Client: The target is a DUF3717 domain-containing protein from Paraburkholderia sediminicola: MDQQPALPEEPHVTIVDVENAINVWRNRSPSPVSDDEPLILCTQARTLADLYGRMIVDRRTSVPIANVTAAQKVALEQAKP

The starting nanobody, numbered sequentially, is: QVQLVESGGGLVQPRGSLRLSCAASGFTFDIYVMSWYRQAPGKEREMVSTIAPSGDSTNYSDSVKGRFTISRDNAKNTVYLHMNSLKPEDTAVYYCNARYLNGRPWGQGTQVTVSS

Predicted complex (target, then binder):
């Protein structure tokens, strides 16, 4: 019998996790031709940008995963290797 | 090209009201955190208010809570600051700022002067 929850019960998403995921999705998308053009973001990067911005506004460095939308959860999981 | 253009500043009496606007162009406005900052003569620039990309979260400095309201209209690429109950200490140049990861464009500012 295996023994131990060694970790806290509640998973959290950190602002660093969100930044990293946004960068993964940006790297999967076609790059702009020049640096002064507007970014064209896929749906996954756009929904994570909203989570990122909300964390900035609320001055939070992490949030419980229960407070993250289903689309945001999917985008975060699909950014993992 | 990226531009932020503030407007709506002016001279106003104490306890008066003013609405500032910041029109944005040249970038994808609806993914940016938008903020108002202000700088009074001889003081450092300070945050006044900030608003999330969707508009569903806001934050205010303690000095303006209950008096100022930030809002945005993503269809018009515009952020607003409604300022009520103005005081002489609100006198400053007000700047609009956009934030998304690396990019942090600023406007040129609009002067607000509160005096009787």
């Amino acid at each position: 019998m295996d023994q131990q929850p060694a970790l806290p019960e509640e998973p959290h998403v950190t602002i660093v996790d969100v930044e990293n995921a946004i960068n993964v999705w940006r790297n999967r998308s076609p790059s702009p031709v020049s640096d002064d053009e507007p970014l064209i973001l896929c749906t996954q990067a756009r929904t994570l940008a909203d989570l990122y911005g909300r964390m900035i506004v609320d001055r939070r460095t992490s949030v419980p995963i229960a407070n993250v939308t289903a689309a945001q959860k999917v985008a975060l999981e699909q950014a993992k290797p | 090209q990226v531009q932020l253009v503030e407007s709506g500043g002016g001279l106003v009496q104490p306890r008066g009201s003013l609405r500032l606007s910041c029109a944005a162009s040249g970038f994808t406005f609806d993914i940016y955190v938008m903020s108002w900052y202000r700088q009074a003569p001889g003081k450092e620039r300070e945050m006044v208010s900030t608003i999330a990309p969707s508009g569903d979260s806001t934050n205010y400095s303690d000095s303006v809570k209950g008096r100022f309201t930030i809002s945005r209209d993503n269809a018009k690429n515009t952020v607003y600051l409604h300022m009520n109950s103005l005081k002489p200490e609100d006198t400053a140049v007000y700047y609009c700022n956009a934030r998304y990861l690396n990019g942090r464009p600023w406007g040129q500012g609009t002067q607000v002067t509160v005096s009787s």

Consultant: Every structure and outcome here is a computational prediction, not an assay result.

Client: What happens to binding with lysine in place of the binder's Asp56?

Consultant: It is predicted to stay level, so the starting design remains our template. Asp56, in CDR2, only grazes the target's Arg54, and lysine finds no steady partner. Elsewhere, the binder's Leu101 gains a backbone hydrogen bond to target Tyr52, without evident benefit.

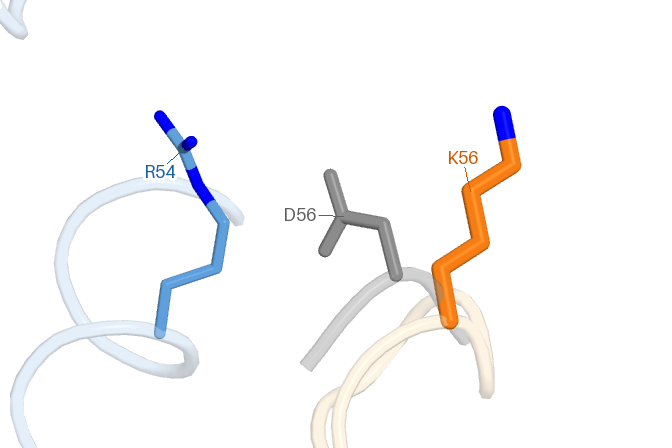
Lysine in place of Asp56 near target Arg54, with the old side chain gray, the new orange and the target blue. These views use one predicted model apiece and draw its polar contacts as dashes; the text goes by what most predictions agree on, which may be fewer bonds.

Client: Does tryptophan in place of Ala52, also in CDR2, compromise binding?

Consultant: Yes, it is predicted to. Alanine lightly touches the target's Gly53, Arg54 and Val57, whereas the variant has no reliable docked position. There may be no room for a large ring against that helix.

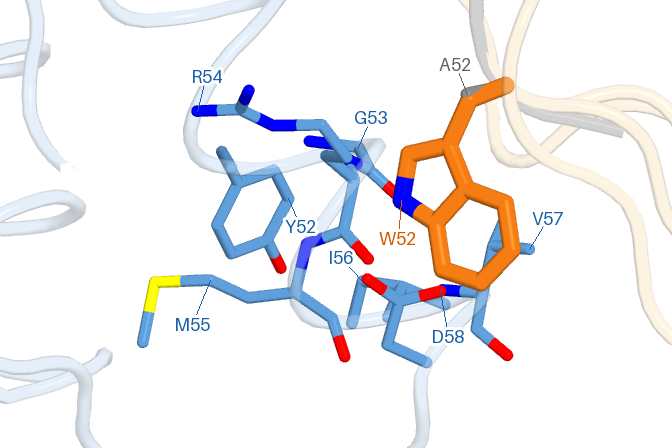
Tryptophan in place of Ala52, overlaid on the template's pose beside target Gly53, Arg54 and Val57.

Client: True or false: tyrosine in place of Thr28, in CDR1, weakens predicted binding.

Consultant: True, by prediction. Threonine just brushes the target's Leu39 and Arg46. Tyrosine leaves the complex uncertain, perhaps because its long, rigid side chain fits poorly here.

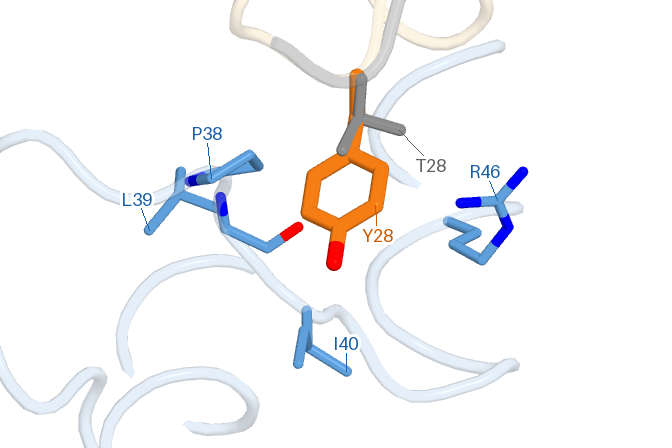
Tyrosine in place of Thr28, overlaid on the template's pose near target Leu39 and Arg46.

Client: What about asparagine in place of Ile31, in the same loop?

Consultant: Binding is expected to deteriorate. Isoleucine rests against the target's Leu41, Arg46 and Ala49, and no convincing arrangement emerges with asparagine. A polar amide likely suits this greasy patch badly.

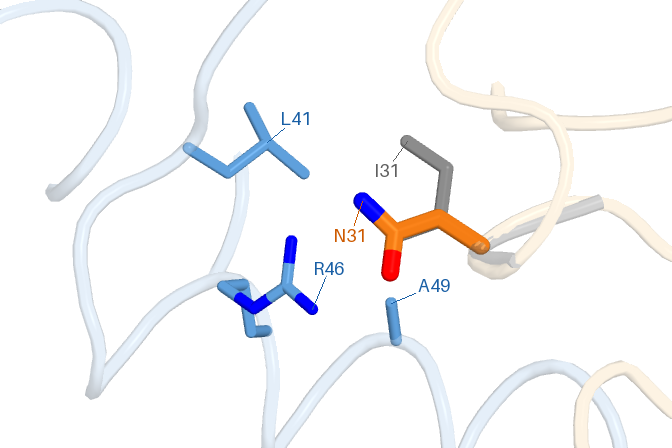
Asparagine in place of Ile31, with target Leu41, Arg46 and Ala49.

Client: Is serine in place of Arg99, in CDR3, a setback?

Consultant: Yes, predicted binding falls. Arginine lies against the target's Ile56, presumably using its long hydrocarbon stem. Serine may be too short to substitute, and the variant's placement is uncertain.

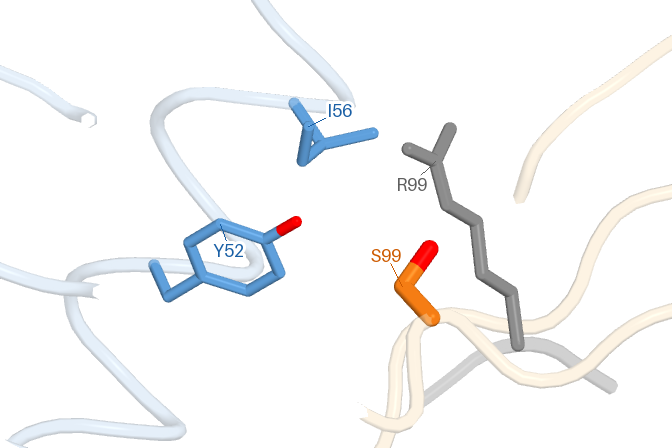
Serine in place of Arg99, with target Tyr52 and Ile56.

Client: True or false: leucine in place of Thr50, in CDR2, lowers predicted binding.

Consultant: False; it is expected to bind just as well. Both side chains meet the target's Val57, so the extra hydrocarbon apparently adds little. The template is still unchanged.

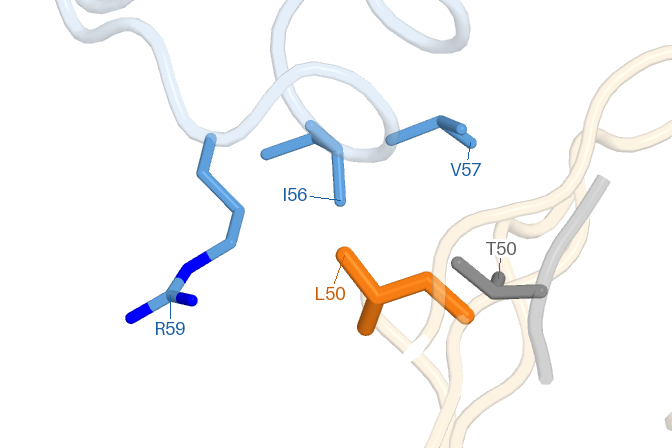
Leucine in place of Thr50, with target Ile56, Val57 and Arg59.

Client: How does binding respond to valine in place of Ile31?

Consultant: It is predicted to improve, and this becomes the template. Valine keeps the target's Leu41 and Ala49 but lets go of Arg46. Meanwhile, binder Ser57 gains a hydrogen bond to target Asp58, and binder Leu101 reaches target Arg26. Unlike asparagine, valine preserves the hydrophobic character, and its smaller size may let the binder settle better.

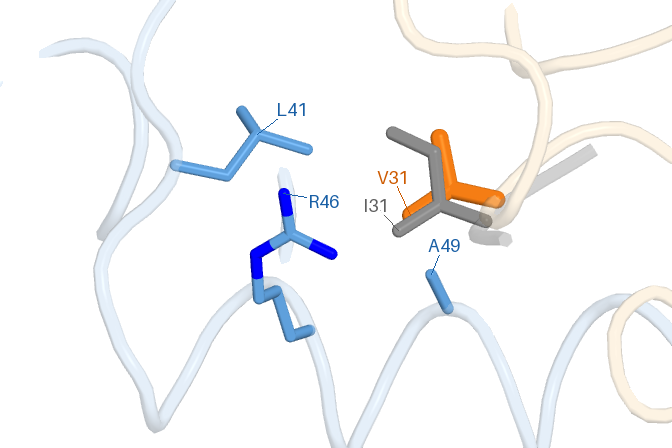
Valine in place of Ile31, with target Leu41, Arg46 and Ala49.

Client: Does tryptophan in place of Leu101, in CDR3, hurt?

Consultant: Yes, it is expected to. Leucine nestles among the target's Glu19, Ile22, Arg26 and Tyr52. With tryptophan there is no dependable model of the complex, suggesting the ring is too bulky for that space.

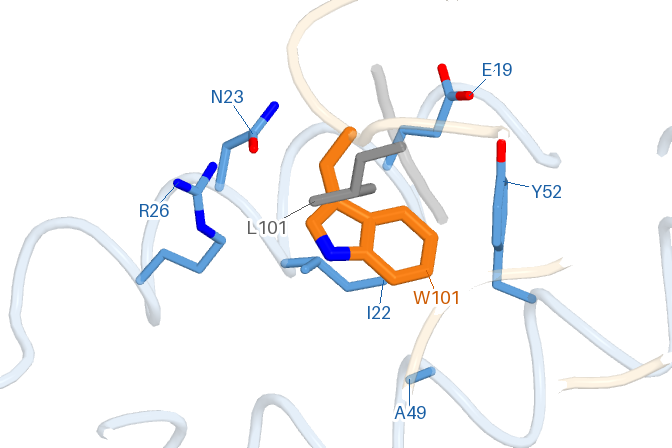
Tryptophan in place of Leu101, with target Glu19, Ile22, Arg26 and Tyr52.

Client: True or false: with glycine in place of Ser57, in CDR2, the binder falls behind the template.

Consultant: False; predicted binding is about equal, and serine stays. Glycine gives up the hydrogen bond to the target's Asp58 and most of the contact with Val57, so neither seems essential from this position.

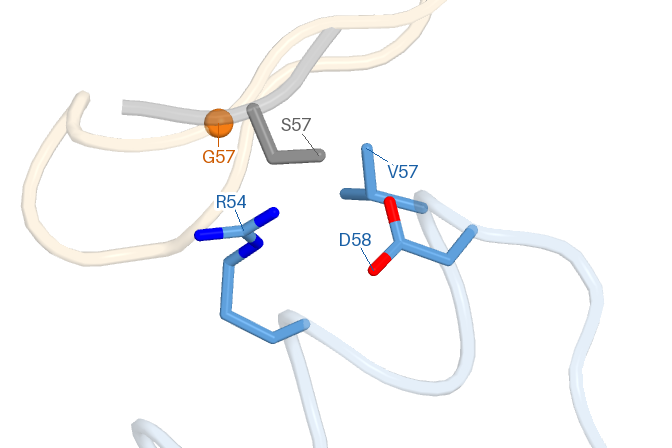
Glycine in place of Ser57, with target Arg54, Val57 and Asp58.

Client: What does tyrosine in place of Leu101 do?

Consultant: Modelled binding worsens. Tyrosine keeps the target's Glu19 and adds packing and a hydrogen bond with Asn23, while binder Val31 picks up target Arg46. But leucine's contacts with target Ile22, Arg26 and Tyr52 vanish, and the gains apparently cannot repay that.

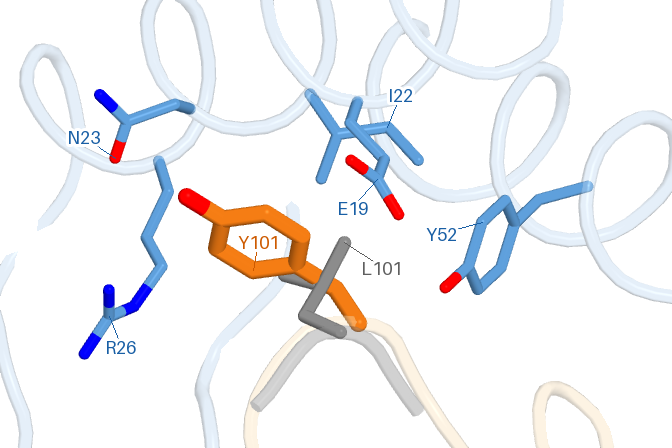
Tyrosine in place of Leu101, with target Glu19, Ile22, Asn23, Arg26 and Tyr52.

Client: Does arginine in place of Ser54, in CDR2, compromise binding?

Consultant: No, it is a predicted improvement, and we carry it forward. Serine, hydrogen-bonded to the target's Asp50 at the start, hardly reaches it in the current template. Arginine lies against Asp50 and forms a salt bridge, so length and positive charge plausibly both help.

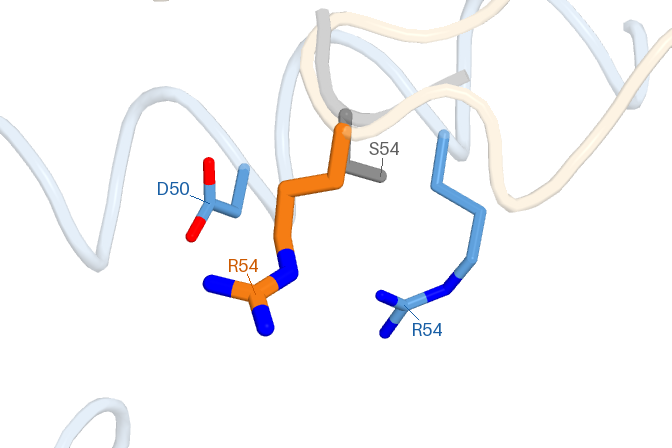
Arginine in place of Ser54, with target Asp50 and Arg54.

Client: True or false: leucine in place of Thr28 is expected to make a weaker binder.

Consultant: False; it is predicted to bind better and joins the template. Threonine by now touches the target's Leu41, whereas leucine meets Leu39. The binder's Tyr100 loses its packing against target Ile22. A flexible hydrocarbon may suit this hydrophobic target loop better than either threonine or tyrosine.

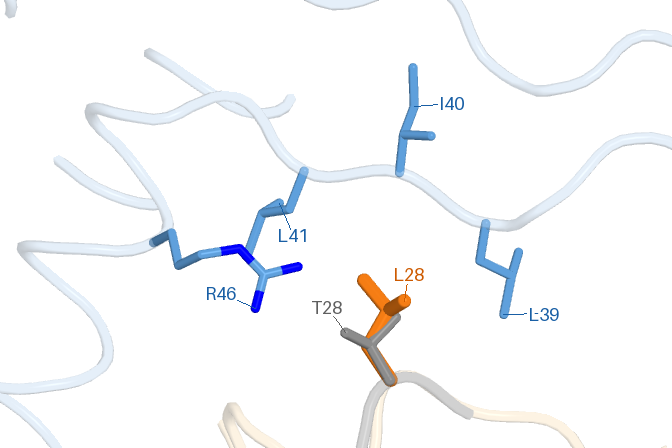
Leucine in place of Thr28, with target Leu39, Ile40, Leu41 and Arg46.

Client: What happens with tyrosine in place of Leu101 on this template?

Consultant: Predicted binding drops sharply. Of leucine's partners on the target, tyrosine keeps only Arg26, adding a hydrogen bond to it. Binder Val33 also loses target Val57, and binder Ala52 loses target Arg54. Again, a hydrogen bond seems a poor exchange for leucine's fit.

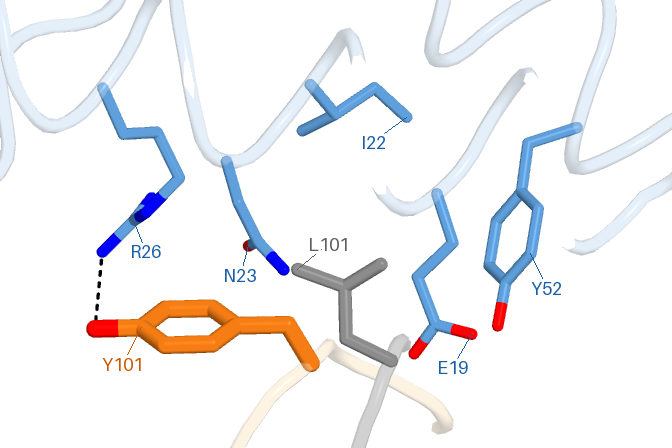
Tyrosine in place of Leu101, with target Glu19, Ile22, Asn23, Arg26 and Tyr52.

Client: Does glutamate in place of Ala52 impair binding?

Consultant: Yes, severely, by prediction. Alanine now sits against the target's Arg54. Glutamate might seem a natural partner for that arginine, yet the variant has no trustworthy docked position. Together with tryptophan, this suggests a tight space needing a small residue.

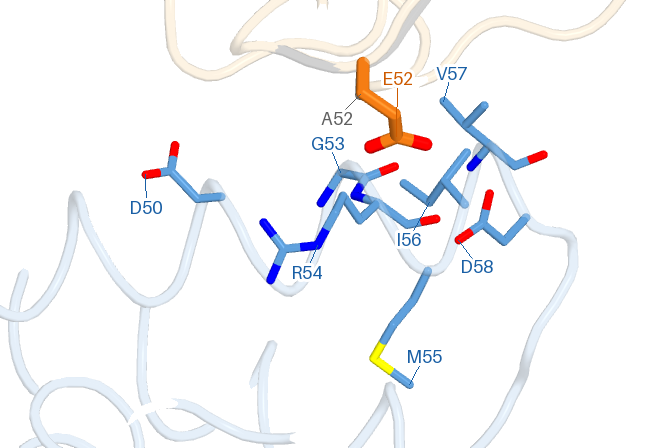
Glutamate in place of Ala52, overlaid on the template's pose near target Asp50, Gly53, Arg54 and Val57.

Client: True or false: aspartate in place of Asn59, in CDR2, reduces computed binding.

Consultant: False; the prediction is level, so asparagine stays. Its hydrogen bond to the backbone of target Val57 gives way to a salt bridge with target Arg59, while binder Ala52 loses target Arg54. The changes may simply cancel.

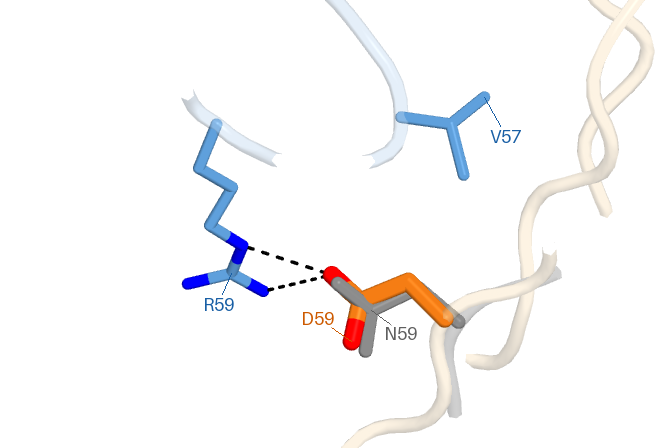
Aspartate in place of Asn59, with target Val57 and Arg59.

Client: How does phenylalanine in place of Tyr100, in CDR3, fare?

Consultant: Predicted binding improves greatly, giving a new template. Tyrosine only skims the target's Ile22, Arg26, Leu41, Ala49 and Tyr52, while phenylalanine packs against all of these except Arg26. Binder Leu28 also gains target Ile40, though binder Ala52 loses target Arg54. Removing the hydroxyl likely lets the ring settle into a hydrophobic pocket where a polar group is costly to bury.

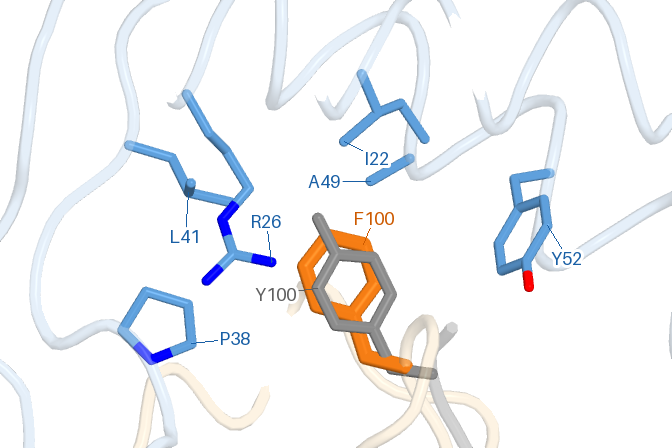
Phenylalanine in place of Tyr100, with target Ile22, Arg26, Leu41, Ala49 and Tyr52.

Client: Does methionine in place of Thr58, in CDR2, harm binding?

Consultant: No, it is expected to match the template, which keeps threonine. Either residue makes only glancing contact with the target's Val57, so this position seems peripheral.

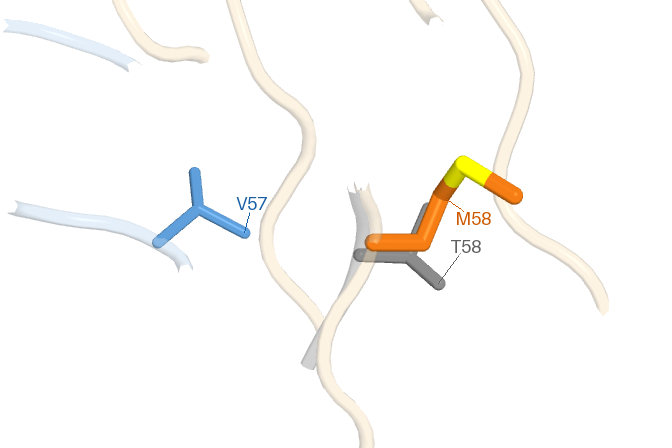
Methionine in place of Thr58, with target Val57.

Client: True or false: with phenylalanine in place of Leu28, the binder no longer matches the template.

Consultant: True, it is predicted to bind less well. Both residues contact the target's Leu39, Ile40 and Leu41, and binder Ala52 even regains target Arg54, so the contacts don't explain the decline. The earlier tyrosine result does hint that aromatic rings fit poorly here.

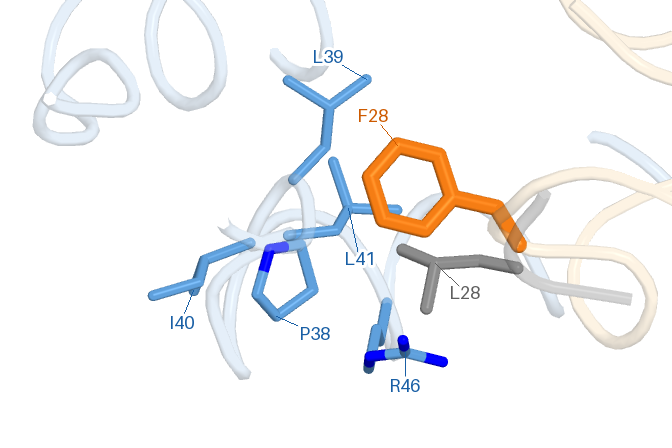
Phenylalanine in place of Leu28, with target Leu39, Ile40, Leu41 and Arg46.

Client: Which design is best overall?

Consultant: The one carrying the mutations to Leu28, Val31, Arg54 and Phe100. It is predicted to bind far better than the starting design, with a confidently modelled interface: QVQLVESGGGLVQPRGSLRLSCAASGFLFDVYVMSWYRQAPGKEREMVSTIAPRGDSTNYSDSVKGRFTISRDNAKNTVYLHMNSLKPEDTAVYYCNARFLNGRPWGQGTQVTVSS

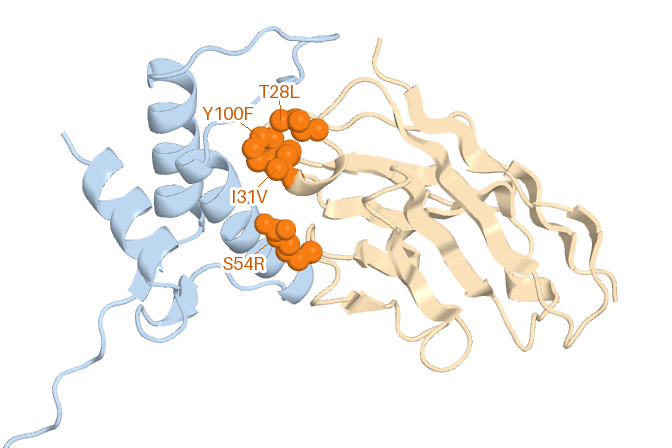
The final complex, with the target pale blue, the binder pale orange and the side chains that differ from the start as orange spheres.

Client: So what does this target want from a binder?

Consultant: The predictions favor closely fitted hydrophobic side chains. In CDR3, that means phenylalanine at 100 among the target's Ile22, Leu41, Ala49 and Tyr52, leucine at 101 beside it, and arginine's long reach at 99 toward target Ile56. In CDR1, they favor leucine at 28 along the target's Leu39 to Leu41 loop, and compact valine at 31. In CDR2, position 52 is best kept small, against target Val57.

Charge pairs complement that packing. Arginine at binder position 54 is favored opposite target Asp50. The final model also pairs binder Asp30 with target Arg46 and binder Asp56 with target Arg54, though no round isolates the value of those bridges. Binder positions 50 and 56 to 59 tolerate the mutations tried, without predicted gain.

The predictions argue against aromatic rings at binder positions 28 and 101, bulk or glutamate at 52, a polar amide at 31, a short serine at 99 and a ring hydroxyl at 100. Above all, they discourage trading a good hydrophobic fit for an extra hydrogen bond.